An exposed β-strand flanked by helices and loops poses a mixed chemical problem. Its backbone and the charged groups nearby are well served by water, so a binder must replace the hydrogen bonds it displaces while fitting the nonpolar surface between them. Here the site belongs to D,D-heptose 1,7-bisphosphate phosphatase from Actinomycetes, and the design is a 63-residue minibinder. All structures and binding effects are computed, and none has been tested by experiment.

Target sequence: MLFDRDGTLIRDVPYNSDPNLVEPVPGARRALDRLRRAGLPMGIVSNQSGVAKGIISPEALGEVNARVEELLGPFDVWAVCPHDDGDGCECRKPAPGLVVRAARTLGVAPGDCVVIGDIGRDVAAAHAAGARAILVPTAVTLPEEVAAAPEVAPDLGAAVDMVLDGAGVGTPREGDEGGLAGQGGGADGAA

Starting binder: QRLFLQFSGGVLFEFYEDEDGEERIRVILRPGFRPTPRLLARLAREPEIQRAFERKLREEAAR

Target residues are always identified as such; all others are the binder's.

## Round 1: positions 1 and 42

With p.Gln1Met/p.Arg42Ala in place, the binder is predicted to outperform the starting design. Gln1, in the terminal loop, meets target Pro82 and His83, whereas the nonpolar Met1 lies against target Glu90 and Cys91. In helix 1, Ala42 gives up a salt bridge to target Asp76, which Arg38 now contacts, and Arg45 gains a hydrogen bond to the backbone of target Thr105. Neither mutation can be credited alone, and both enter the running best.

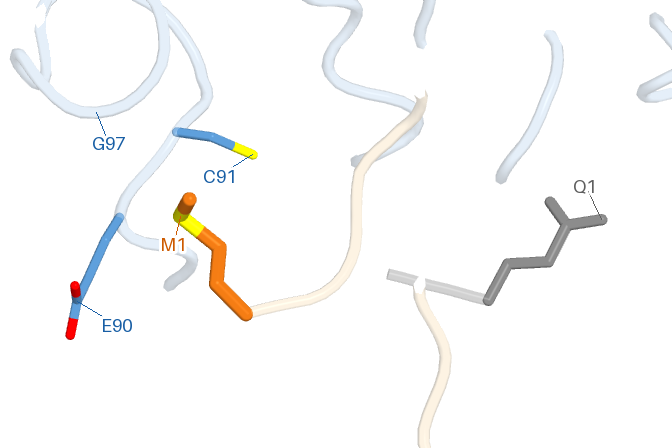
The p.Gln1Met site, with the old binder overlaid on the new pose: old side chain gray, new one orange, and target Glu90, Cys91 and Gly97 blue. Only one of the repeated predictions is pictured each time, with dashes for its possible hydrogen bonds; some don't hold up in repeat predictions, and the text doesn't count them.

## Round 2: position 14

Carrying p.Glu14Phe, the binder is greatly impaired in predicted binding relative to the running best. Glu14, on strand 2, only grazes target Pro58, yet the variant cannot be placed reliably on the target. An aromatic ring may be too bulky or nonpolar here, though the contacts do not explain so large a loss.

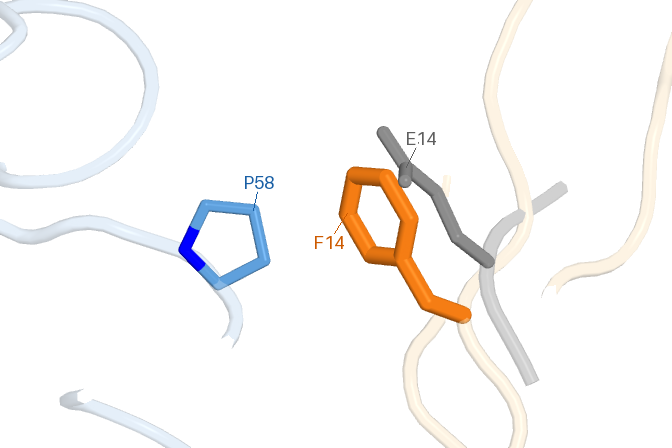
The p.Glu14Phe mutation beside target Pro58.

## Round 3: positions 5 and 7

Given p.Leu5Gln/p.Phe7Arg, modelled binding drops sharply. On strand 1, Leu5 rests against target Ala79 and Arg101, and Phe7 against target Val77 and Thr105. The variant yields no trustworthy complex, probably because polar side chains are costly to bury there, although the two effects cannot be separated.

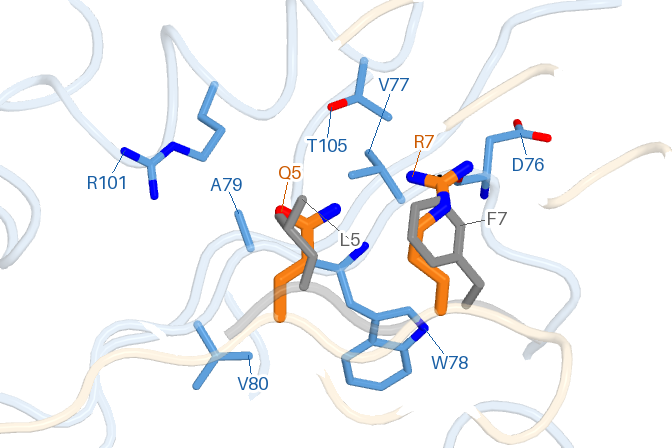
The p.Leu5Gln/p.Phe7Arg pair with target Val77, Ala79, Arg101 and Thr105.

## Round 4: positions 38 and 46

By the model's reckoning, the p.Arg38Ala/p.Glu46Ala variant is a far weaker binder than the running best. Arg38 forms a salt bridge with target Asp76, while the loop residue Glu46 pairs with target Arg101 and hydrogen-bonds to target Thr105. Alanine can do none of this, which may be why no dependable binding mode emerges.

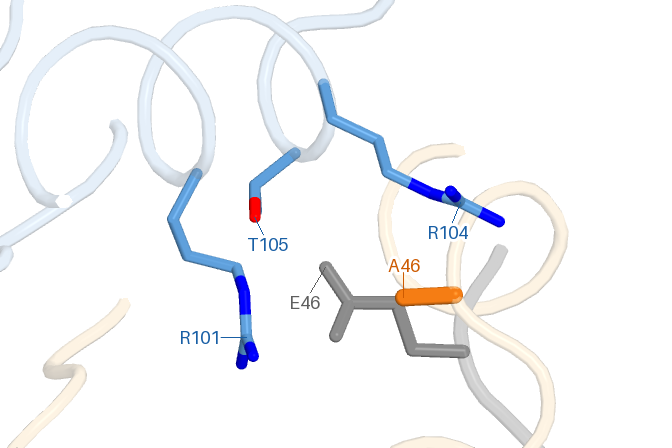
The p.Glu46Ala mutation with target Arg101, Arg104 and Thr105.

## Round 5: position 38

With p.Arg38Asn in place, the binder roughly matches the running best in predicted binding. Asparagine loses contact with target Pro74 and trades the salt bridge to target Asp76 for a hydrogen bond. A positive charge therefore seems dispensable when a neutral donor takes over. The running best keeps Arg38.

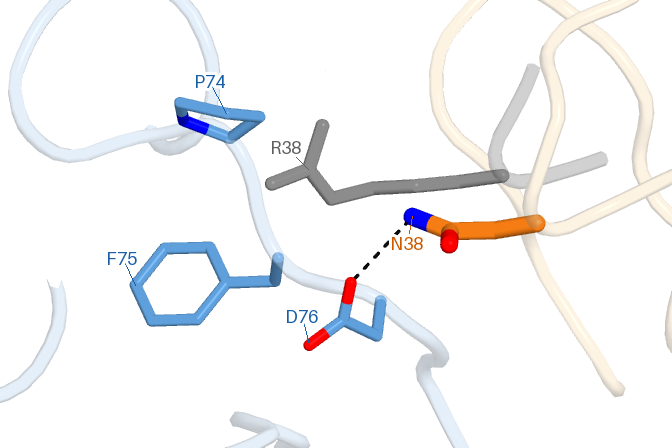
The p.Arg38Asn mutation with target Pro74, Phe75 and Asp76.

## Round 6: position 63

Carrying p.Arg63Gln, the binder is essentially unchanged in computed binding. Neither side chain makes lasting contact with the target from the end of the chain, consistent with the lack of effect. The mutation is not kept.

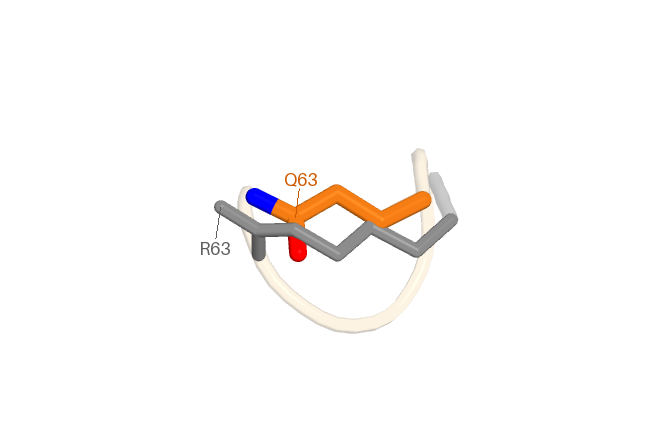
The p.Arg63Gln mutation, with no target residue near enough to draw.

## Round 7: position 4

Predicted binding, given p.Phe4Glu, falls steeply. Phe4, on strand 1, nestles among target Val51, Pro58, Leu61 and Pro82, while its backbone pairs with that of target Val80. With glutamate, the binder's placement becomes uncertain. The likely reason is that a carboxylate entering this nonpolar patch must shed water without finding a partner.

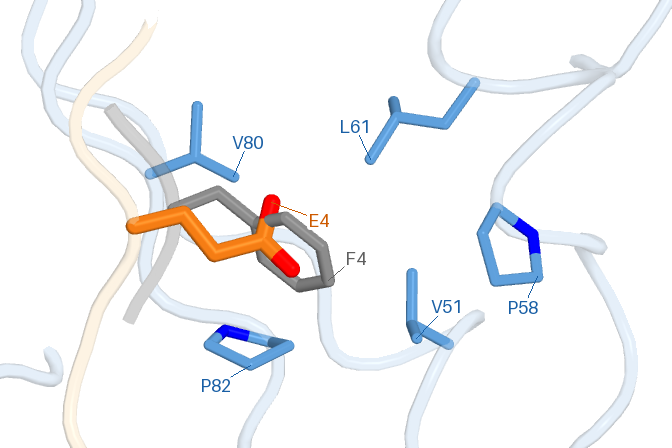
The p.Phe4Glu mutation among target Val51, Pro58, Leu61, Val80 and Pro82.

## Round 8: positions 3, 14 and 31

The model makes the p.Leu3Trp/p.Glu14Tyr/p.Pro31Asn variant a much weaker binder than the running best. Leu3, on strand 1, leans on target Arg101, while Glu14 and the loop residue Pro31 merely brush target Pro58 and Glu63, respectively. No reliable complex results. The aromatic residue at position 14 recalls round 2, but any of the mutations could contribute.

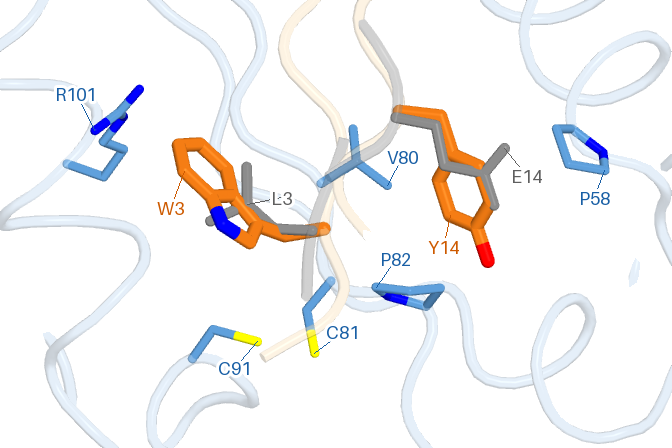
The p.Leu3Trp/p.Glu14Tyr mutations with target Pro58, Pro82, Cys91 and Arg101.

## Round 9: positions 38, 42 and 53

With p.Arg38Asn/p.Ala42Ile/p.Phe53Leu in place, the binder is expected to outperform the running best. Asn38 hydrogen-bonds to the backbone of target Asp76, and Ile42 settles against target Thr105, which alanine scarcely reaches. Position 53, in helix 2, has no stable target contact either way. Elsewhere, Ile28 gains contact with target Pro58, and Glu46 leaves target Thr105. Since Asn38 alone makes little difference, isoleucine's added nonpolar surface is a plausible but unproven contributor. All three mutations are carried forward.

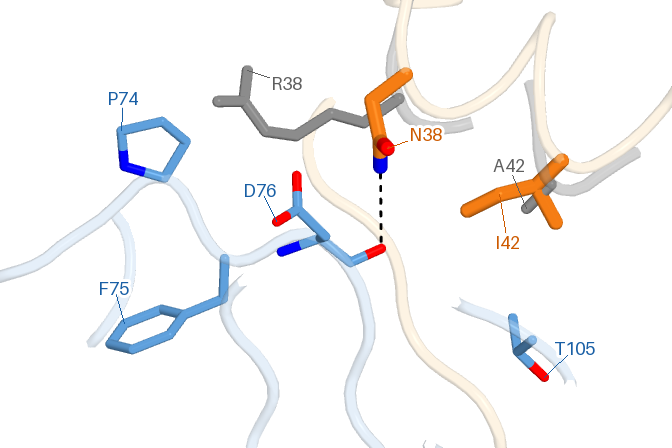
The p.Arg38Asn/p.Ala42Ile mutations with target Pro74, Phe75, Asp76 and Thr105.

## Round 10: positions 15 and 42

Carrying p.Phe15Met/p.Ile42Arg, the binder is severely impaired in modelled binding. Met15, on strand 2, engages target Arg101 more fully than phenylalanine does, and Arg42 exchanges packing against target Thr105 for a salt bridge to target Asp76. However, Gln6 loses its hydrogen bond to target Gly62, and Ser8 those to target Glu69 and Phe75. The new contacts apparently fail to repay these losses.

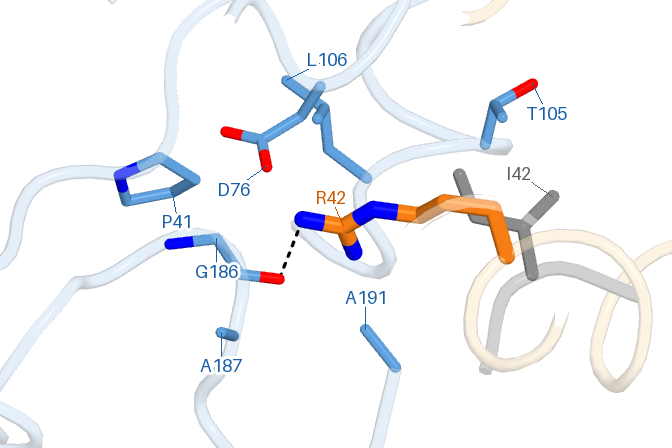
The p.Ile42Arg mutation with target residues including Asp76, Thr105 and Leu106.

## Round 11: positions 4 and 38

Given p.Phe4Ser/p.Asn38Ser, computed binding drops far below that of the running best. Ser38 preserves asparagine's contacts with target Asp76. Ser4 keeps the backbone pairing with target Val80 but leaves the nonpolar patch uncovered. This points to position 4, and suggests that strand pairing cannot replace side-chain burial.

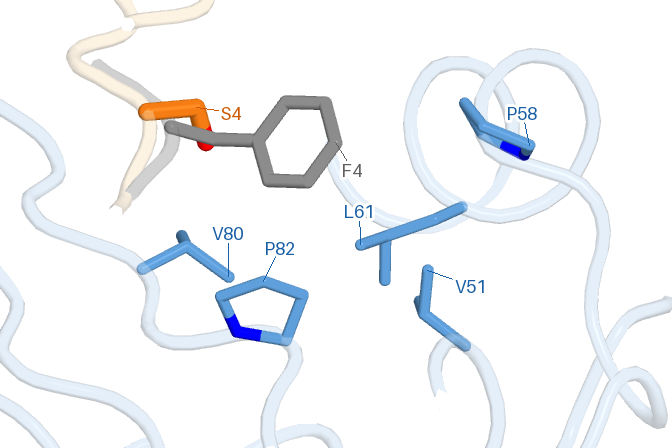
The p.Phe4Ser mutation among target Val51, Pro58, Leu61, Val80 and Pro82.

## Round 12: position 4

By the model's estimate, the p.Phe4Asp variant binds far more weakly than the running best. The ring's contacts with target Val51, Pro58, Leu61 and Pro82 give way to an unresolved binding mode. Like glutamate, aspartate presumably offers charge where nonpolar bulk is needed.

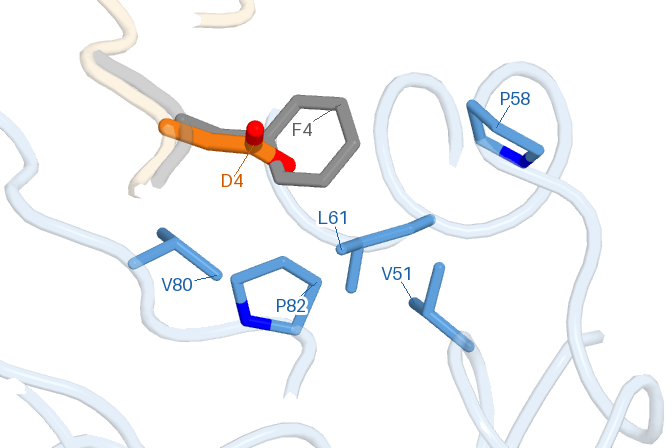
The p.Phe4Asp mutation among target Val51, Pro58, Leu61, Val80 and Pro82.

## Round 13: position 49

With p.Ile49Met in place, the binder is predicted to outperform the running best. Both residues only skim target Arg101 from helix 2, so the contacts leave the gain unexplained. Unbranched methionine generally suits a helix better than β-branched isoleucine, which might help. Met49 is kept.

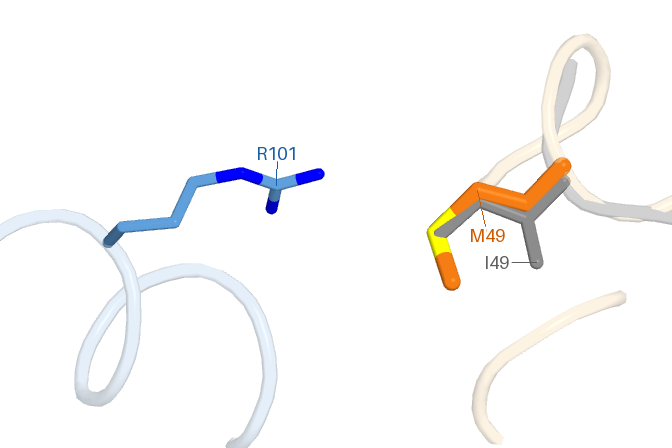
The p.Ile49Met mutation near target Arg101.

## Round 14: position 14

Carrying p.Glu14Asp, the binder is improved in predicted binding over the running best. Neither acid holds a contact with the target. Elsewhere, Leu3 gains contact with target Cys91 and Phe4 with target Val80, while Gln6 loses its hydrogen bond to target Gly62. The shorter side chain may act indirectly, by letting strand 1 settle differently. Asp14 is kept.

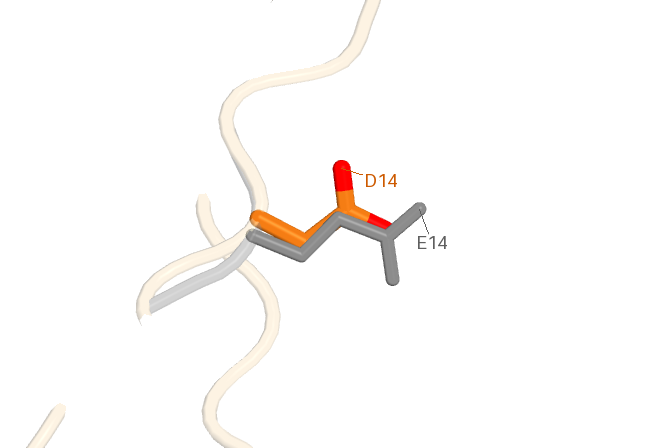
The p.Glu14Asp mutation, with no target residue near enough to draw.

## Round 15: positions 12 and 38

Modelled binding, given p.Leu12Phe/p.Asn38Glu, drops greatly. On strand 2, Leu12 hardly reaches target Pro58, whereas Phe12 presses against target Pro58 and Leu61, and Ile28 loses its contact with that proline. Glu38 forfeits the hydrogen bond to target Asp76 and brings like charges together. Crowding, repulsion or both could be responsible, and neither mutation is kept.

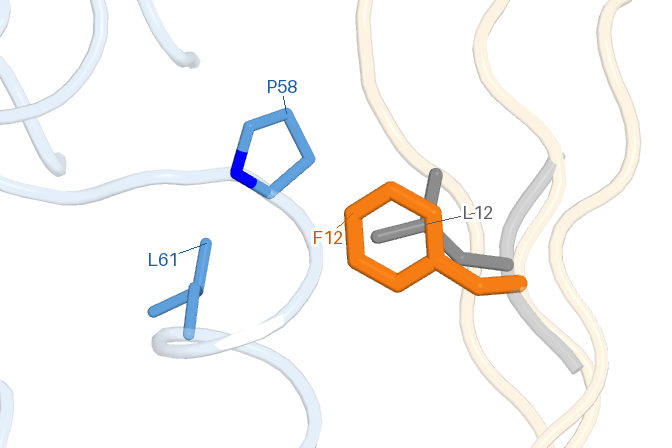
The p.Leu12Phe mutation with target Pro58 and Leu61.

## What the target wants

The best design comes from round 14. It carries p.Gln1Met/p.Glu14Asp/p.Arg38Asn/p.Arg42Ile/p.Ile49Met/p.Phe53Leu and is predicted to bind far better than the start, with a confidently modelled interface.

Final binder: MRLFLQFSGGVLFDFYEDEDGEERIRVILRPGFRPTPNLLAILAREPEMQRALERKLREEAAR

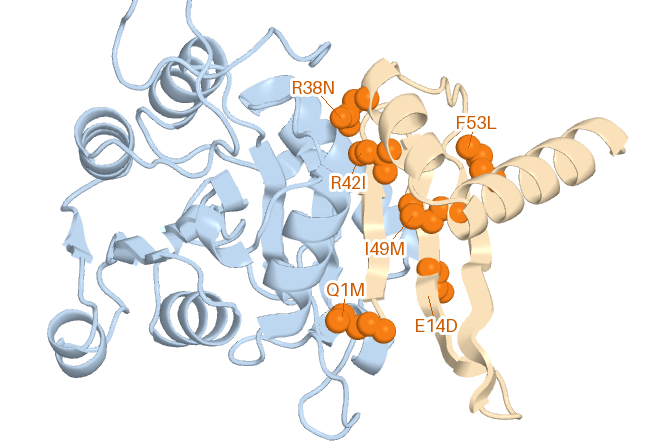
The final complex, with the target pale blue, the binder pale orange and side chains that differ from the start as orange spheres.

The predictions favor an interface built on strand 1, where Phe4 and Gln6 pair with the backbone of target Val80 and Trp78. Position 4 appears to need a large nonpolar side chain, supported by hydrophobic Leu3, Leu5 and Phe7. Around this core, the favored designs have a hydrogen-bond donor at 38 for target Asp76, isoleucine at 42 against target Thr105, and an acid at 46 facing target Arg101, though the evidence for 42 and 46 comes from combined mutations. Asp14 and Met49 are favored despite little or no direct contact.

The predictions argue against charged or polar replacements for the hydrophobic residues of strand 1 and against an aromatic ring at 14. More tentatively, they disfavor an acid at 38, arginine at 42 and extra bulk at 12.